Researcher: A lysine flanked by hydrophobic side chains marks this helical site on a Weeksellaceae lysozyme.

The target is MDKNLCKKAVDFVCDLEGFKEYAYKDSGGVWTVGYGQTYFSGGKKVMQYDKIGKTESILFVQKKVEKIYYNIVKRINRTLPENQYVALISFVYNVGETAFNRSTLLKFINMNREKIEIISEFKNWVYVKGVFVQGLLNRRLKESSLYFQEKIGELF

The starting minibinder is MKKPKLTEEEIEKIELKFLQQFLINMAKLDIEAKKEEKSDDDDDEPTPPDEGNGGNSPDRRELNKKAYEKFKKQYKKLRQFLKENKKPAQ

Modelled complex:
Amino acid sequence: MDKNLCKKAVDFVCDLEGFKEYAYKDSGGVWTVGYGQTYFSGGKKVMQYDKIGKTESILFVQKKVEKIYYNIVKRINRTLPENQYVALISFVYNVGETAFNRSTLLKFINMNREKIEIISEFKNWVYVKGVFVQGLLNRRLKESSLYFQEKIGELF
Amino acid sequence: MKKPKLTEEEIEKIELKFLQQFLINMAKLDIEAKKEEKSDDDDDEPTPPDEGNGGNSPDRRELNKKAYEKFKKQYKKLRQFLKENKKPAQ
Repeated sequence: MDKNLCKKAVDFVCDLEGFKEYAYKDSGGVWTVGYGQTYFSGGKKVMQYDKIGKTESILFVQKKVEKIYYNIVKRINRTLPENQYVALISFVYNVGETAFNRSTLLKFINMNREKIEIISEFKNWVYVKGVFVQGLLNRRLKESSLYFQEKIGELF
Repeated sequence: MKKPKLTEEEIEKIELKFLQQFLINMAKLDIEAKKEEKSDDDDDEPTPPDEGNGGNSPDRRELNKKAYEKFKKQYKKLRQFLKENKKPAQ
């Protein structure tokens, strides 16, 4: 993975996730810490009363961003601009690789569908257990805005 | 007063603003539809604990399909307008 792309993706993900030193339950009831992680390096699940420092959490984000990037590249049948990779990495970081791999969003990207069809698929990912979550809509807006900005390389 | 043609940058900003407003409007319609929906009890699937980072969401794109098709029509009209008013290259 290109180092500049990795830095941009890590920065974007960290900005959207925000940092929490102490474990909390997310909207899905899952113990979460740091920059939105549910497990530590080495695979131990986050539990109540766990904590993490910023440096360790950033390293976790970096490794996960790299893993997500290679999974996206493997499934995308065309070359995307850098801003679109960063947007999709953030999306997959939030919703998970299995959900992305099954998504109509991925299908439409590979079909090079129109922008209105693609942004409509971003909209479908604003629920937790069937309940609308404003924070997810805000995130989808930021991700789709990045995805559709053609001259974003200097604004990162 | 002469009507100015649009630069490529101006066209991109106008299109992005439409797409952002579309996302907001569709989410608003989905919220209103959810309030009136018969409760879908027993469809409470657990979020996979190790797939997403606390934000996994079900796919709900079939809600408001009629409104979606209406907005696609408006988008097509917007794109035609932008094409007709684009500044010549250079």

Modeller: That lysine is K123, beside the binder's first helix. Residues numbered above 90 are the target's, and lower ones are the binder's unless I say otherwise. All structures and binding changes here are computed, and none is confirmed by measurement.

Researcher: Does E15D+R79I make the binder less effective?

Modeller: Yes, far less, by prediction, with no reliable pose. E15 on the first helix forms a salt bridge with K115, which shorter aspartate may struggle to reach. R79 on the second only grazes E114, but either change could be responsible.

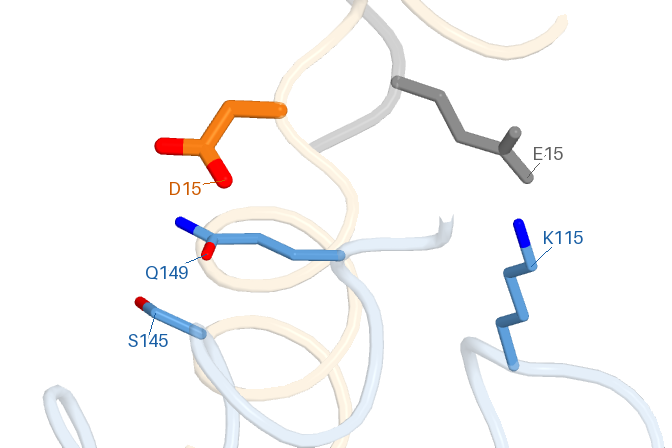
E15D near K115, S145 and Q149, with the old side chain gray, the new one orange and target residues blue. Each close-up shows one of several predicted models, with close polar atoms joined by dashes; only those that persist from model to model count as bonds in the text.

Researcher: Is Y75D a stronger or weaker binder than the starting design?

Modeller: Much weaker in the model, and its placement is uncertain. Y75 rests on I116 from the second helix. A small, charged aspartate probably cannot cover that hydrophobic surface.

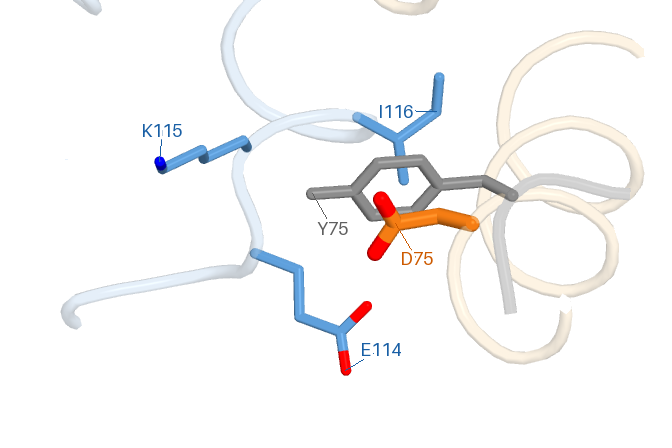
Y75D near E114, K115 and I116.

Researcher: I24Y: good or bad idea for binding?

Modeller: Bad; predicted binding drops sharply, and no convincing pose emerges. I24 packs against L141, where a tyrosine ring may be too bulky.

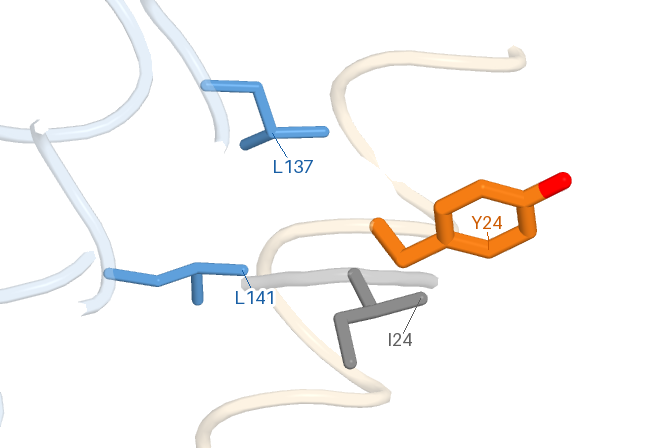
I24Y with L137 and L141.

Researcher: What is the impact of I24V+A27K+K72N?

Modeller: Computed binding strength falls steeply, leaving no dependable pose. Valine offers L141 less surface, lysine brings charge where A27 meets hydrophobic L137, and asparagine may fall short of K72's partners, I116 and E117. Their shares can't be separated.

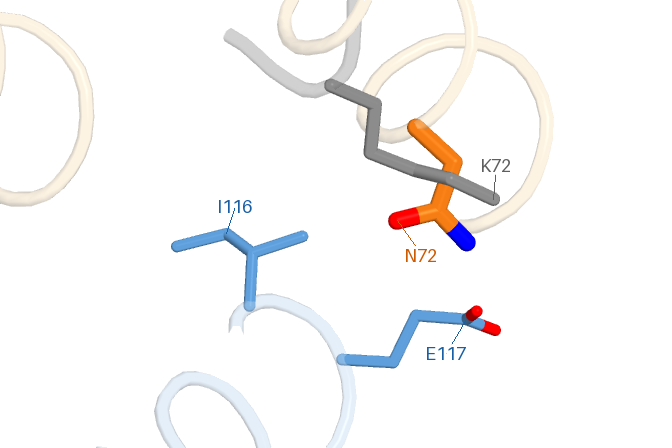
K72N with I116 and E117.

Researcher: Is E12M+E15I+L19Q a weaker or stronger partner?

Modeller: Far weaker, the model suggests, and it cannot be placed reliably. E12 lies against E150, isoleucine cannot keep E15's salt bridge, and L19 nestles among K115, I116, I119 and F148. Polar glutamine in that greasy pocket is one plausible cause.

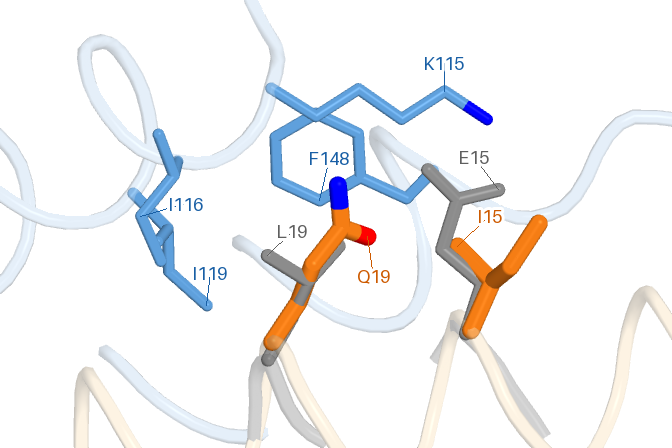
L19Q and E15I near K115, I116, I119 and F148.

Researcher: Would you expect L23Q+G54N+Y75I to destabilise the complex?

Modeller: Yes, I'd expect severe destabilisation; the pose is unresolved. L23 touches I119, K123, L137, R140 and L141, largely nonpolar surroundings for glutamine. The mutant also removes the ring over I116 and alters loop residue G54, whose backbone hydrogen-bonds to the target's D26.

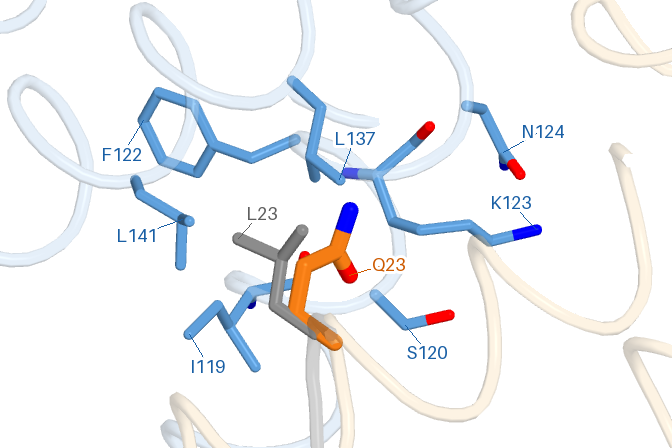
L23Q among I119, K123, L137 and L141.

Researcher: Does D30Y+K34N+N53F make binding less effective?

Modeller: No, it is predicted to be about equally effective, so the starting design stays. The pose shifts, and Y30 packs on Y127, replacing D30's hydrogen bond there and its salt bridge with K123. N34 loses the hydrogen bond to G130's backbone, and loop residue F53 gives up N53's contacts with the target's G36 and N94. Those bonds look dispensable, unless the new packing compensates.

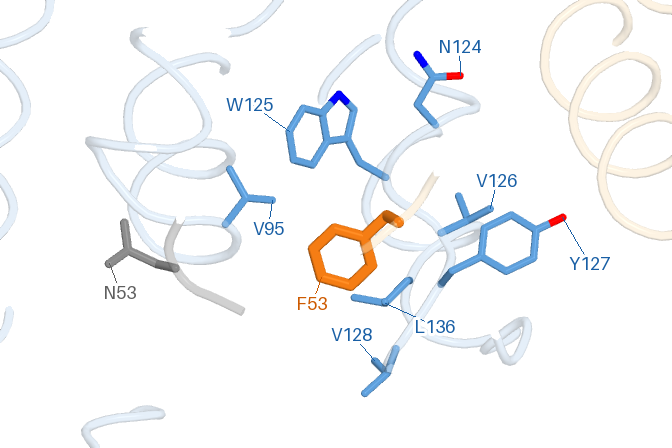
N53F near V95, W125 and Y127.

Researcher: Is D44E+R79Y stronger or weaker?

Modeller: Much weaker in prediction, with no settled pose. D44 sits in the loop without a steady partner, and R79 merely brushes E114, so the contacts don't explain this.

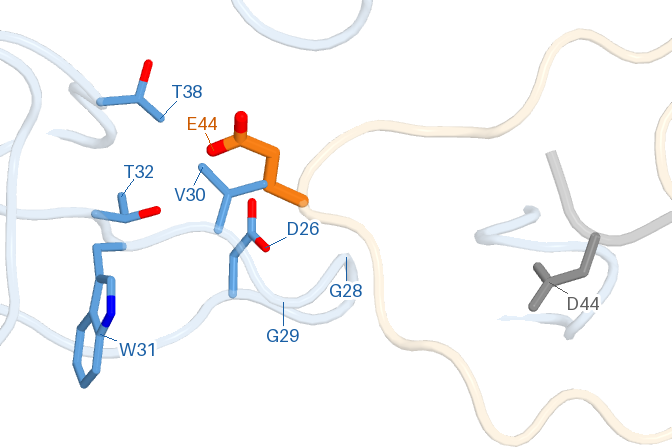
D44E near the target's D26, W31 and T38.

Researcher: Is E15M+F22I+Y75R a good idea?

Modeller: No, modelled affinity plunges and the binder finds no clear position. F22 spans I116, I119 and S120. Both aromatic rings on I116 go, along with the charge pairing with K115, and any of these losses could matter.

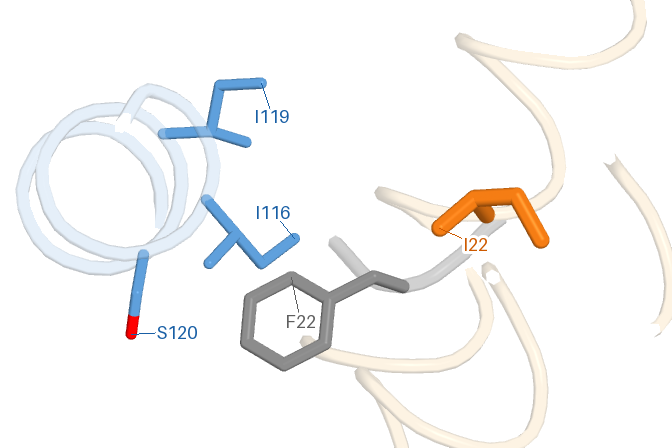
F22I with I116, I119 and S120.

Researcher: How does F22V+E45G+E51K affect binding strength?

Modeller: The predicted decrease is large, again without a trustworthy pose. Valine probably covers too little of F22's patch. In the loop, E45 only skims K129, and E51 the target's K64, G96 and E97, though these changes may contribute.

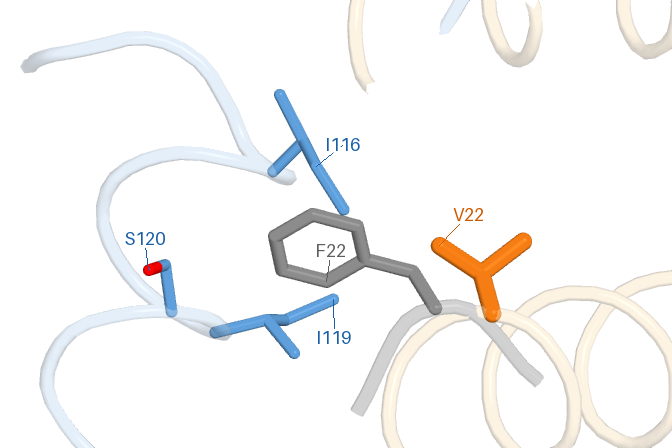
F22V with I116, I119 and S120.

Researcher: Is Q20L+G54P a weaker or stronger partner?

Modeller: Stronger, the prediction says, and it becomes the current lead. Q20 touches L141 and hydrogen-bonds to S145, whereas L20 packs against L141, S144 and S145. P54 trades the bond to the target's D26 for packing on V128. Added nonpolar contact may outweigh those bonds and the lost L16–S145 and L23–L137 contacts, but neither change is isolated.

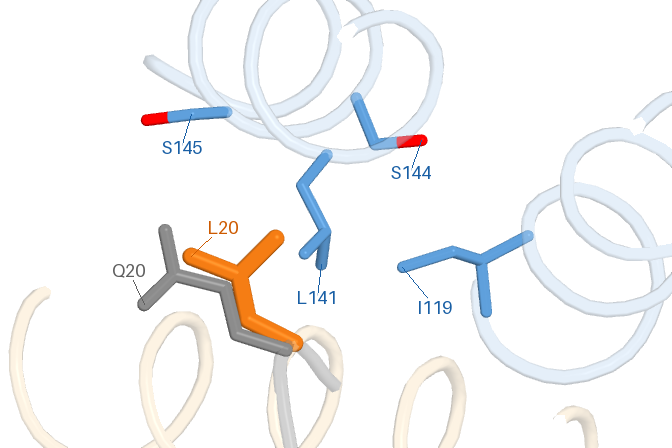
Q20L with I119, L141, S144 and S145.

Researcher: Would you expect E12N to destabilise that complex?

Modeller: No, the model has it stabilised, so E12N joins the current lead. In the previous design, E12 only grazes E150 and K151, while N12 packs against E150. Removing a negative charge beside a glutamate plausibly relieves repulsion.

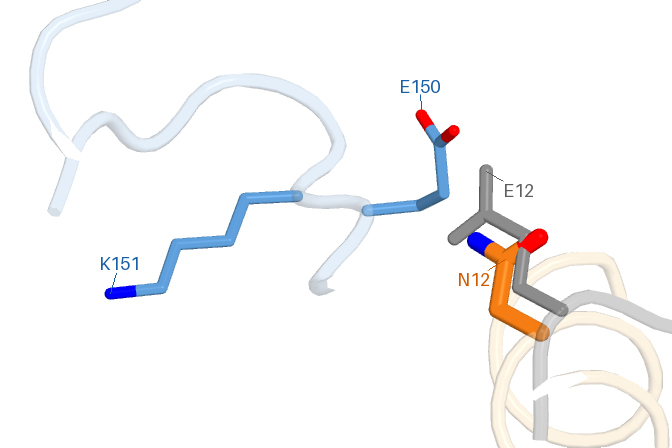
E12N with E150 and K151.

Researcher: Does I31L make the binder less effective?

Modeller: No, computed binding is about equal, and I31 stays. The pose shifts, but both residues pack on F132, which seems to accept either aliphatic shape.

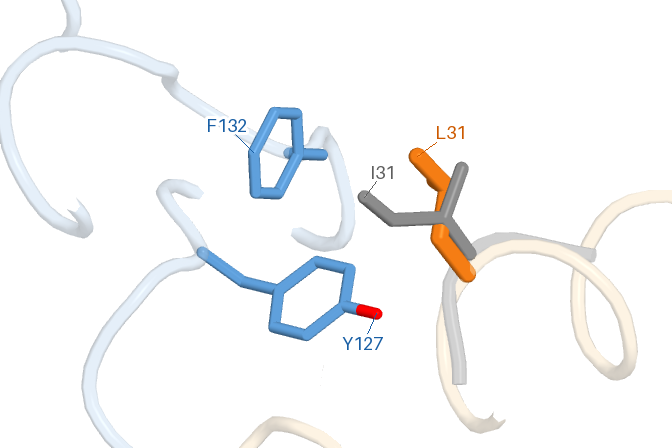
I31L with Y127 and F132.

Researcher: Is E8D+L19Y+N56K stronger or weaker than the current lead?

Modeller: Far weaker, as modelled, with no credible pose. E8 has no steady contact, and loop residue N56 only brushes W125 and Y127. That makes tyrosine crowding L19's pocket by I119 and F148 the likeliest cause, though unproven.

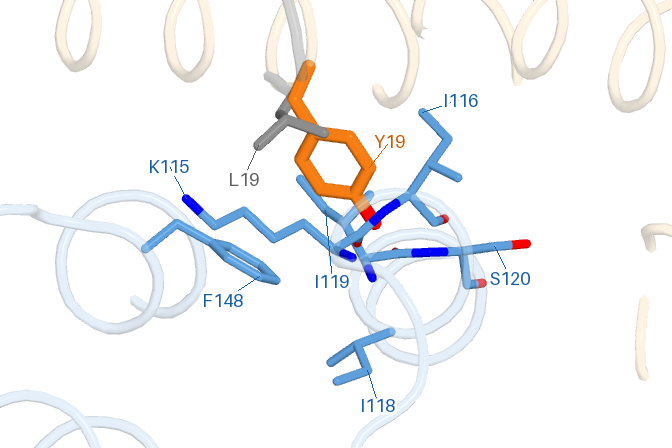
L19Y near K115, I116, I119 and F148.

Researcher: I24L+G55W: good or bad for binding?

Modeller: Bad; predicted binding drops. In a shifted pose, L24 leaves L141 and just reaches L137, while loop residue W55 loses G55's faint touch on Y127. E15 gains packing on K115, but K72 slips off I116. Isoleucine's shape may matter at 24, although tryptophan could also disturb the loop.

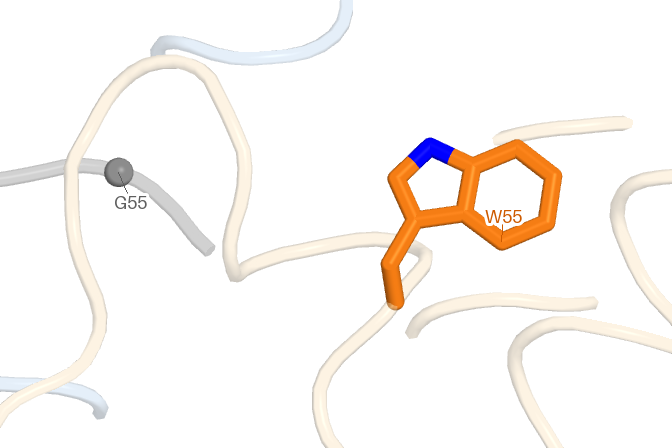
G55W, with no target residue close enough to draw.

Researcher: What is the impact of L23M+A27V+K34R?

Modeller: Predicted binding strength increases, making this the current lead. The pose shifts, and M23 keeps I119, K123 and L141 while adding F122, L137 and R140. V27 adds F132 to alanine's contacts with K123 and L137. R34 keeps Y127 but leaves G130, and L16 loses contact with F148. Flexible methionine and larger valine probably fill the site better, though the credit is shared.

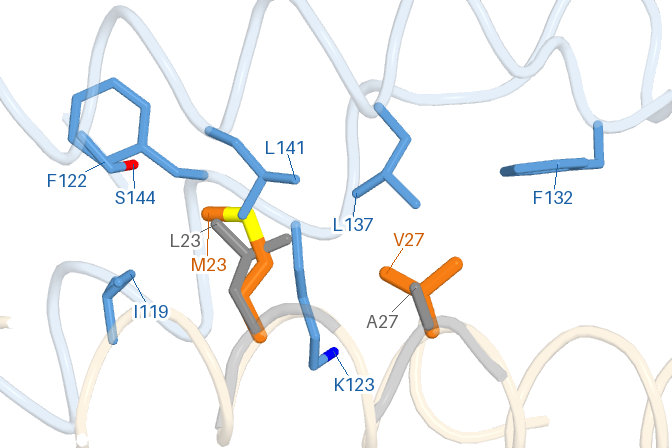
L23M and A27V among I119, F122, K123, F132, L137 and L141.

Researcher: Is K13M+E15W+L20V a weaker or stronger partner?

Modeller: Much weaker, it appears from the model. M13 brushes E154, where K13 has no steady contact. W15 forfeits the K115 salt bridge, and shorter V20 keeps only L141, losing S144 and S145. The pose shifts, parting N12 from E150, and L19 and K72 from I116. These losses may well add up.

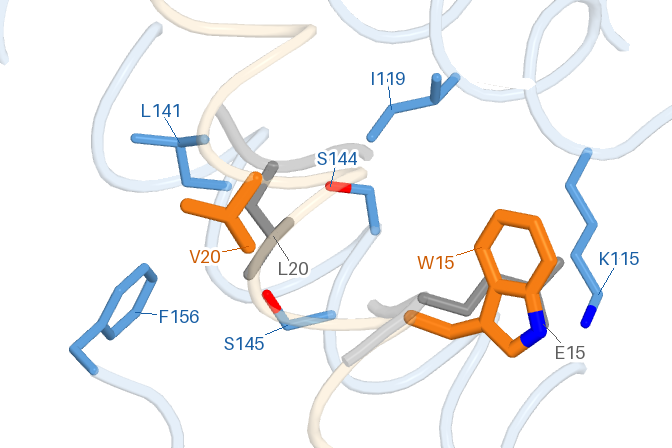
L20V and E15W near K115, L141, S144 and S145.

Researcher: Which design is best overall?

Modeller: The one carrying E12N+Q20L+L23M+A27V+K34R+G54P, predicted to bind far better than the start, with a confidently modelled interface.

Its sequence is MKKPKLTEEEINKIELKFLLQFMINMVKLDIEARKEEKSDDDDDEPTPPDEGNPGNSPDRRELNKKAYEKFKKQYKKLRQFLKENKKPAQ

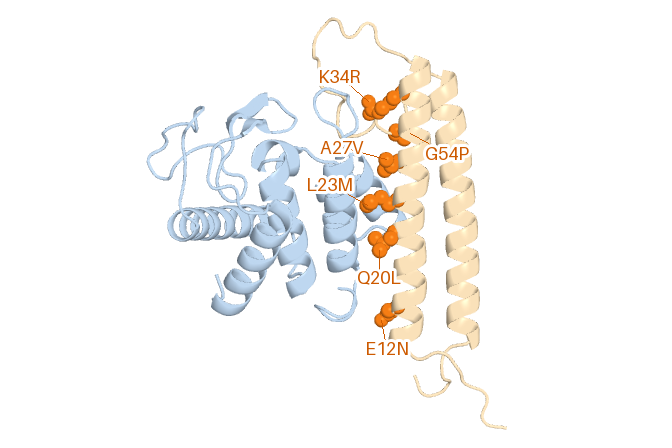
The final complex, with the target pale blue, the binder pale orange and side chains that differ from the start as orange spheres.

Researcher: What does this target want from a binder?

Modeller: The predictions favor a hydrophobic face on the first helix: L19 by I119 and F148, L20 and I24 on L141, M23 reaching F122 and L137, V27 beside K123, and isoleucine or leucine at 31 on F132. They favor aromatic F22 and Y75 over I116. Around the edge, they favor neutral N12 beside E150, and E15 and K72 pairing with K115 and E117, while positions 30 and 34 seem more tolerant.

They argue against aspartate at 75 and tyrosine at 24. Less certainly, since these come with other changes, avoid glutamine at 19 or 23, tyrosine at 19, lysine at 27, smaller side chains at 20 or 22, and replacing E15.